The target is a PssE/Cps14G family polysaccharide biosynthesis glycosyltransferase from Bacteroidota, possibly just one domain of it.

Target sequence: MILVLLGTFPTQFERPLVAIDSLCREGIIREKVIVQNGFTEFPSQYLSYKPFLPVEELDQLYKEARIIISHAGSGSLLKGLKMGKKIIAIPRMPKYGEVVDEHQMEILSEFEKENYLLGWRESDDLKELLLRINKFEPQPFVSKKQNIIDFLDSYINAL

Starting binder sequence: DKEDEIFLLSAIKTYLDMKKELEEIEESDSDGEEVEKLEEEFDDFLDTLYYDLLGIMKRFNKQ

All structures and binding changes here are computed predictions, not observations.

## Round 1

Q: The starting binder is the first working design. Its I12 touches the target's Y155 and I156, and its L54 touches target E110. Is the I12D/L54D variant predicted to out-bind it?

A: No, it falls far short. D12 keeps only I156, D54 sits near the like-charged E110, and binder Y15 loses its hydrogen bond to target D153. Charge repulsion and lost hydrophobic contact probably both hurt.

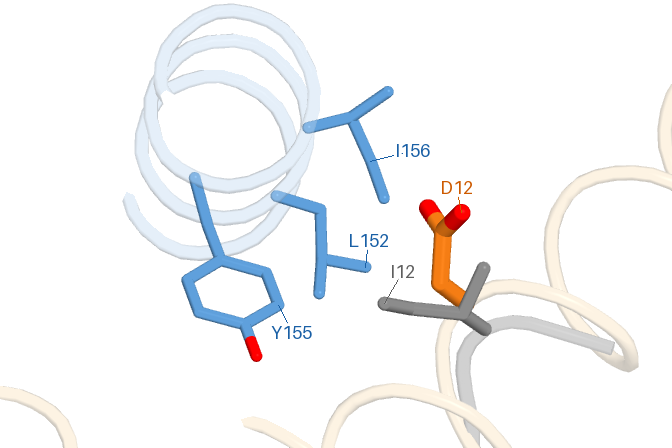
I12D near target L152, Y155 and I156, with the old side chain gray, the new one orange and target residues blue. The close-ups each come from a single predicted structure, whose polar contacts are dashed; the description keeps to bonds found in a majority of the models.

## Round 2

Q: Binder L16 rests on target I156, and binder Y51 on target L78, E110 and F111. Should L16Y/Y51H bind worse than the working design?

A: Yes, far worse in the prediction. Y16 still meets I156, but H51 loses E110. The smaller, polar ring may fill this partly hydrophobic site poorly.

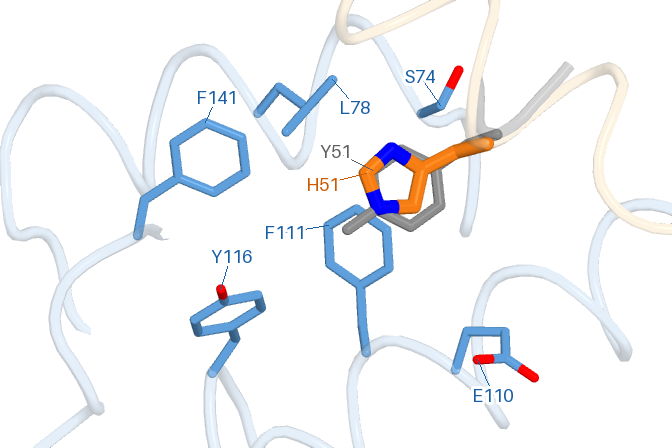
Y51H among target L78, E110 and F111.

## Round 3

Q: Binder I12 touches target Y155 and I156; Y15 touches L152 and I156 and hydrogen-bonds to D153; M57 touches I148 and F151. With I12E/Y15M/M57V, is predicted binding tightened or loosened?

A: Greatly loosened. E12 loses Y155 and lies near the like-charged D153, M15 meets I149 and L152 without the hydrogen bond, and V57 loses I148. An acid again seems ill suited to position 12.

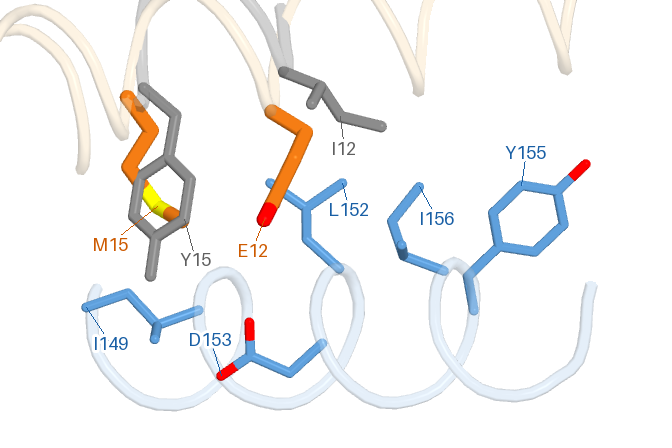
Y15M and I12E beside target L152, D153 and I156.

## Round 4

Q: Binder E5 grazes target Y155, L49 touches I148, and Y51 touches L78, E110 and F111. Predicted gain, loss or no change from E5W/L49I/Y51V?

A: Loss. W5 lies against Y155, I49 keeps I148, and V51 trades E110 for S74 and I107. Binder I12 and M57 lose Y155 and I148 respectively, which may outweigh the new contacts.

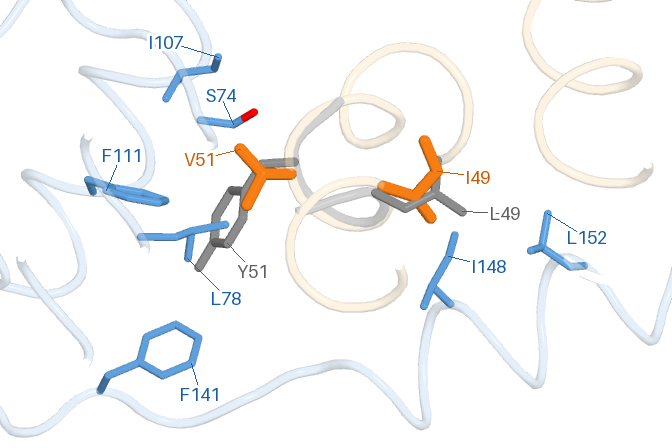
Y51V and L49I near target L78, F111 and I148.

## Round 5

Q: Binder E5 skims target Y155, and binder L16 meets target I156. Can E5F/L16R be expected to out-bind the working design?

A: No, it falls well short. F5 finds no lasting contact, while R16 still reaches I156. A charge beside that hydrophobic residue may be costly.

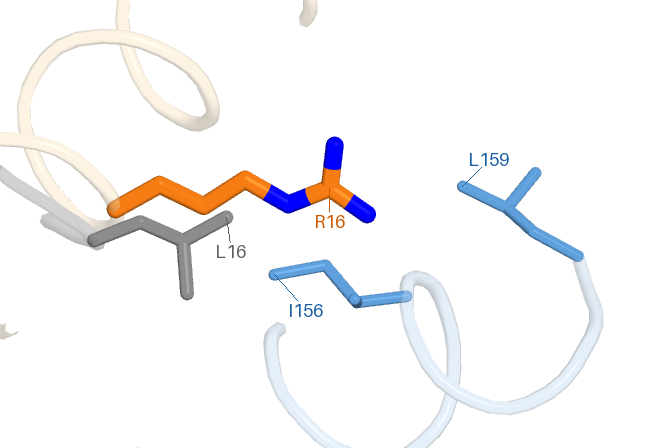
L16R beside target I156 and L159.

## Round 6

Q: Binder L8 touches target F151 and Y155. Binder D47 touches F141, salt-bridges to K82 and hydrogen-bonds to S143, while D52 hydrogen-bonds to S74. Should L8M/D47W/D52W bind worse than the working design?

A: Yes, it is predicted to be much worse. The binder cannot be placed reliably, so its new contacts are unknown. Two bulky tryptophans replacing small polar anchors are a plausible cause.

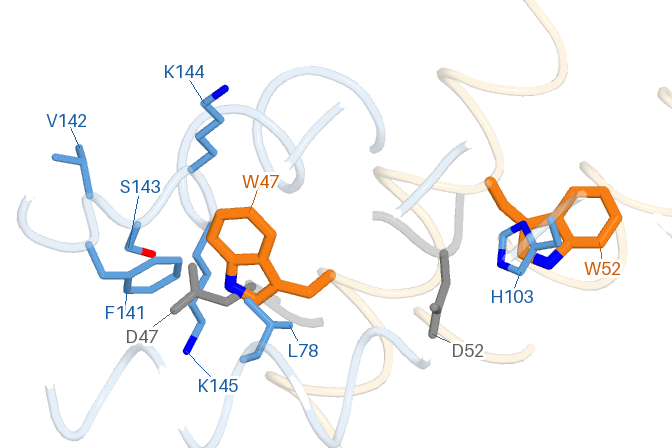
D47W and D52W in an uncertain placement near target H103, F141 and S143.

## Round 7

Q: Binder E5 brushes target Y155, and binder L46 nestles against target K145, I148 and I149. Does E5W/L46M tighten or loosen modelled binding?

A: It loosens it greatly. M46 loses I148, and as W5 settles on Y155, binder I12 again loses that residue. Tryptophan may merely displace an existing contact, and leucine's branched shape may fit position 46 better.

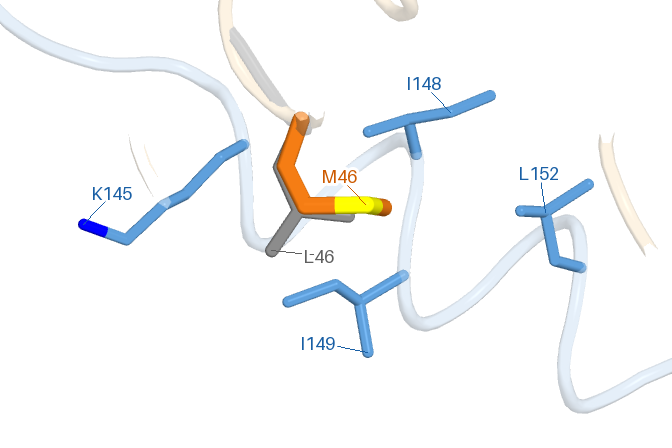
L46M near target K145, I148 and I149.

## Round 8

Q: Binder Y50 touches target K144, N147 and I148; Y51 touches L78, E110 and F111; D52 hydrogen-bonds to S74. Predicted gain, loss or no change from Y50F/Y51M/D52E?

A: A large loss. F50 keeps its partners, M51 swaps L78 for S74, and E52 adds a hydrogen bond to H103. These contacts do not readily explain the drop.

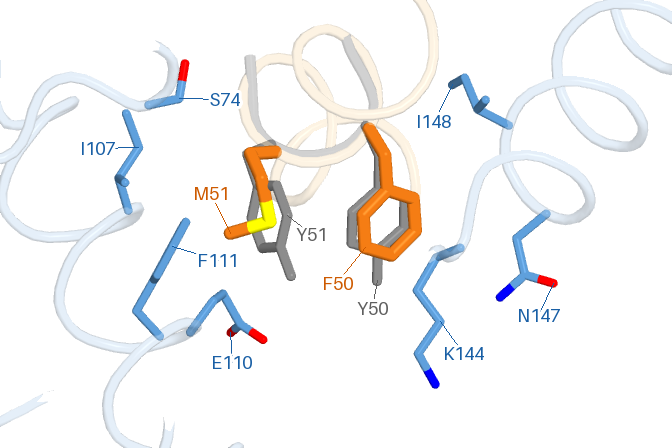
Y51M and Y50F near target E110, F111, K144 and I148.

## Round 9

Q: Binder L9 only grazes target Y155, while binder Y50 lies along target K144, N147 and I148. Is L9I/Y50I predicted to out-bind the working design?

A: No, it falls short. I9 has no stable partner and I50 loses N147, though binder Y51 gains a backbone hydrogen bond to target H103. Isoleucine's lower preference for helices could matter at either position.

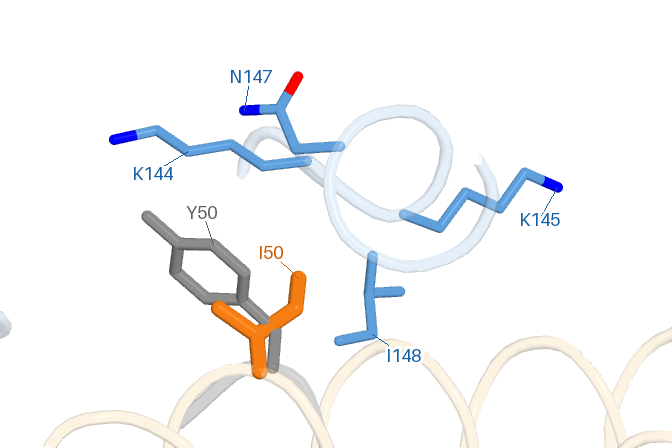
Y50I beside target K144, N147 and I148.

## Round 10

Q: Binder D47 engages target K82, F141 and S143, and binder Y50 meets target K144, N147 and I148. Should D47A/Y50K bind worse than the working design?

A: Yes, far worse by prediction. Both new residues hardly reach the target, and binder L53 and M57 lose target I148. Losing D47's salt bridge and hydrogen bond probably contributes.

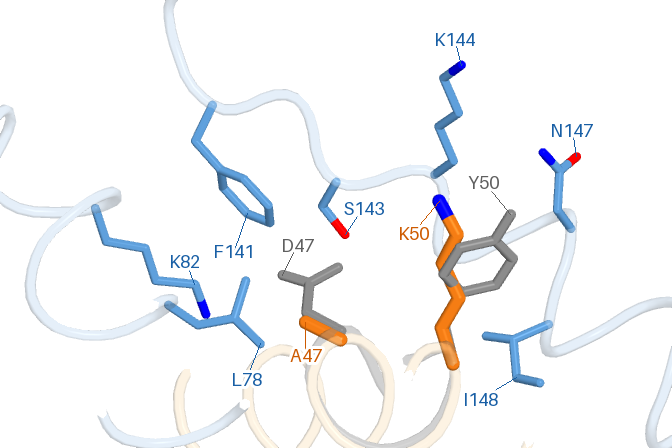
D47A and Y50K near target K82, S143 and K144.

## Round 11

Q: Binder L16 touches target I156; D47 engages K82, F141 and S143; Y50 touches K144, N147 and I148. With L16I/D47R/Y50F, is predicted binding tightened or loosened?

A: Sharply loosened. I16 and F50 keep the same partners, but R47 puts a positive charge near K82. Turning a salt bridge into repulsion is the likeliest cause.

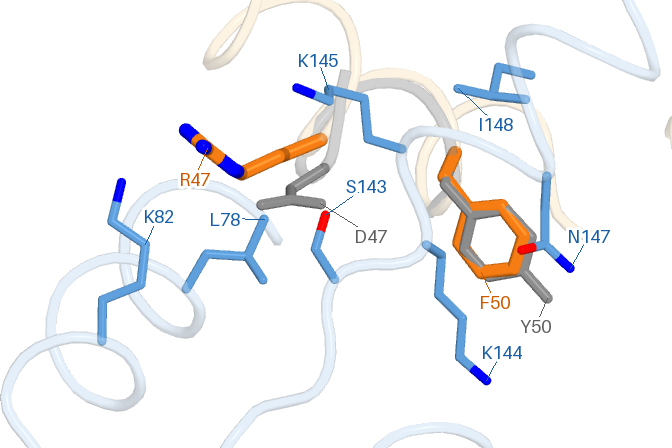
D47R and Y50F near target K82, K144 and I148.

## Round 12

Q: Binder Y51 sits against target L78, E110 and F111, and binder L54 also touches E110. Predicted gain, loss or no change from Y51H/L54Q?

A: Loss. Neither new residue holds E110, and binder M57 loses target I148. A new hydrogen bond from binder D52 to target H103 apparently cannot compensate.

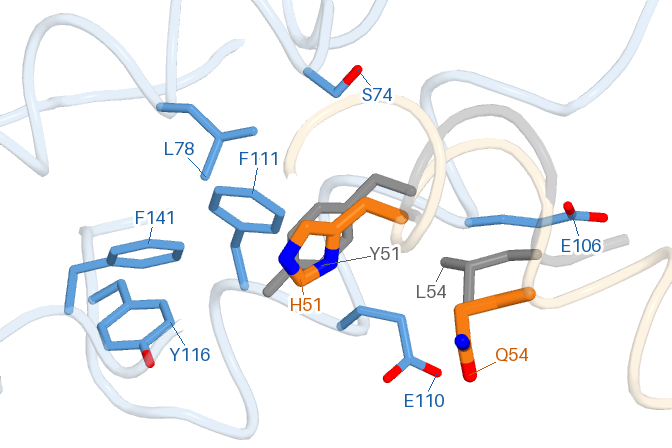
Y51H and L54Q near target L78, E110 and F111.

## Round 13

Q: Binder Y51 contacts target L78, E110 and F111, and binder D52 hydrogen-bonds to target S74. Can Y51F/D52S be expected to out-bind the working design?

A: No, it falls short. F51 keeps all three partners and adds S74, but S52 loses the hydrogen bond. That loss, or the missing tyrosine hydroxyl, may be responsible.

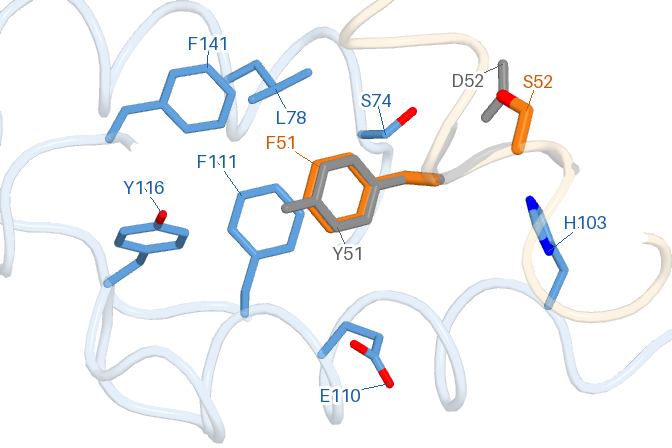
Y51F and D52S near target S74, L78, H103 and F111.

## Round 14

Q: Binder L8 touches target F151 and Y155, while binder G32 has no regular target contact. Should L8T/G32K bind worse than the working design?

A: No, it is predicted to bind better, and it becomes the working design. T8 keeps only Y155 and K32 gains no partner, so contacts do not explain the improvement. Replacing flexible glycine may steady the binder's second helix.

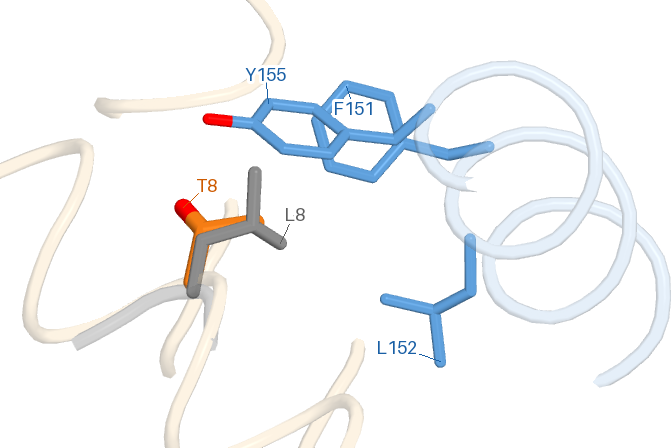
L8T beside target F151, L152 and Y155.

## Round 15

Q: Binder L49 touches target I148, F60 touches F151 and Y155, and N61 has no lasting partner. With L49A/F60W/N61Y, is predicted binding tightened or loosened?

A: Tightened, by the look of it, and all three mutations join the working design. A49 keeps I148, W60 adds A158, and Y61 meets F151. Broader aromatic cover of this hydrophobic surface probably helps, though no mutation's share is isolated.

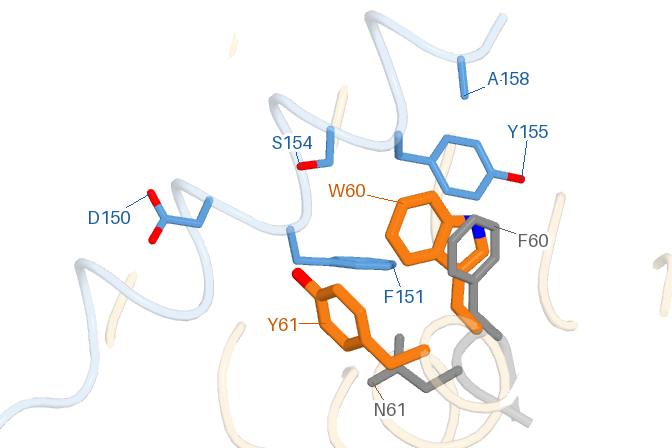
F60W and N61Y near target F151, Y155 and A158.

## Round 16

Q: Binder Y15 touches target L152 and I156 and hydrogen-bonds to D153; I56 grazes F151; M57 touches I148 and F151. Predicted gain, loss or no change from Y15W/I56V/M57Q?

A: Essentially no change, so the working design stays. W15 adds I149 but loses the hydrogen bond, V56 settles on F151, and Q57 loses I148. Gains and losses may cancel.

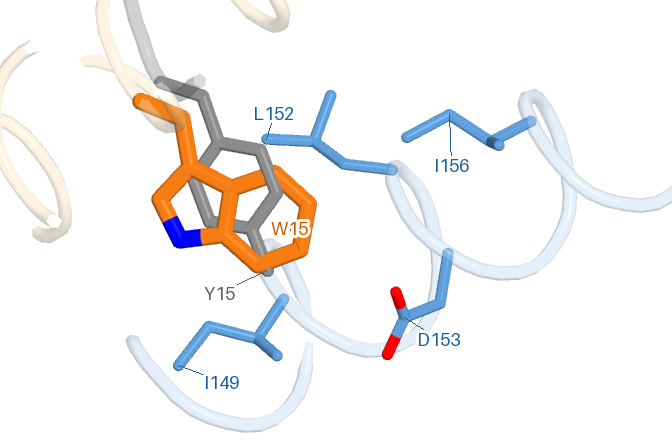
Y15W against target I149, L152, D153 and I156.

## Round 17

Q: Binder T48 skims target S74, G75 and L78; Y50 touches K144, N147 and I148; W60 touches F151, Y155 and A158. Is T48A/Y50N/W60H predicted to out-bind the working design?

A: No, it roughly ties and is not kept. A48 stays peripheral, N50 loses N147, and H60 keeps only F151, while binder I56 gains F151. The contacts do not explain the tie, which suggests that large rings at 50 and 60 are not essential.

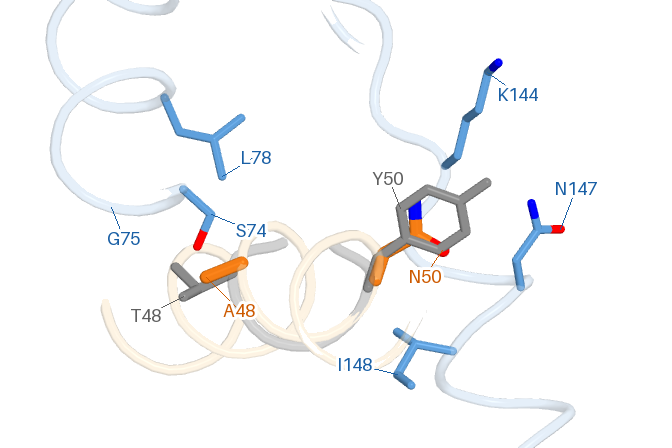
Y50N and T48A near target S74, L78, K144 and I148.

## What the predictions favor

The best design comes from round 15. It carries L8T, G32K, L49A, F60W and N61Y, has a confidently modelled interface, and is predicted to bind better than the start.

Final binder sequence: DKEDEIFTLSAIKTYLDMKKELEEIEESDSDKEEVEKLEEEFDDFLDTAYYDLLGIMKRWYKQ

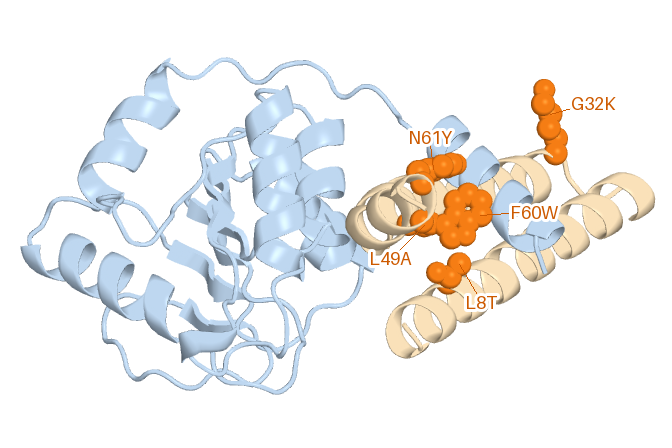
The final complex, with the target pale blue, the binder pale orange and side chains that differ from the start as orange spheres.

Mutations always came in groups, so preferences at single positions are inferences. The predictions favor covering the target helix from I148 to A158 with mostly hydrophobic side chains: binder I12, L16, L46, L53 and M57, with aromatics at 15, 60 and 61. Smaller residues can serve at 8 and 49, and position 50 appears to accept asparagine. Lysine in place of glycine at 32 may help from outside the interface.

They also favor keeping the polar anchors: binder D43 with target K145, D44 and D47 with K82, D47 with S143, D52 with S74, and K58 with E110. Tyrosine looks best at binder position 51, against target L78, E110 and F111, with leucine at 54.

They disfavor acids at binder positions 12 and 54, a positive charge at 47, and bulky rings replacing D47 and D52. Every variant with an aromatic at 5 or a replacement at 16, 47, 51 or 52 is predicted to bind worse.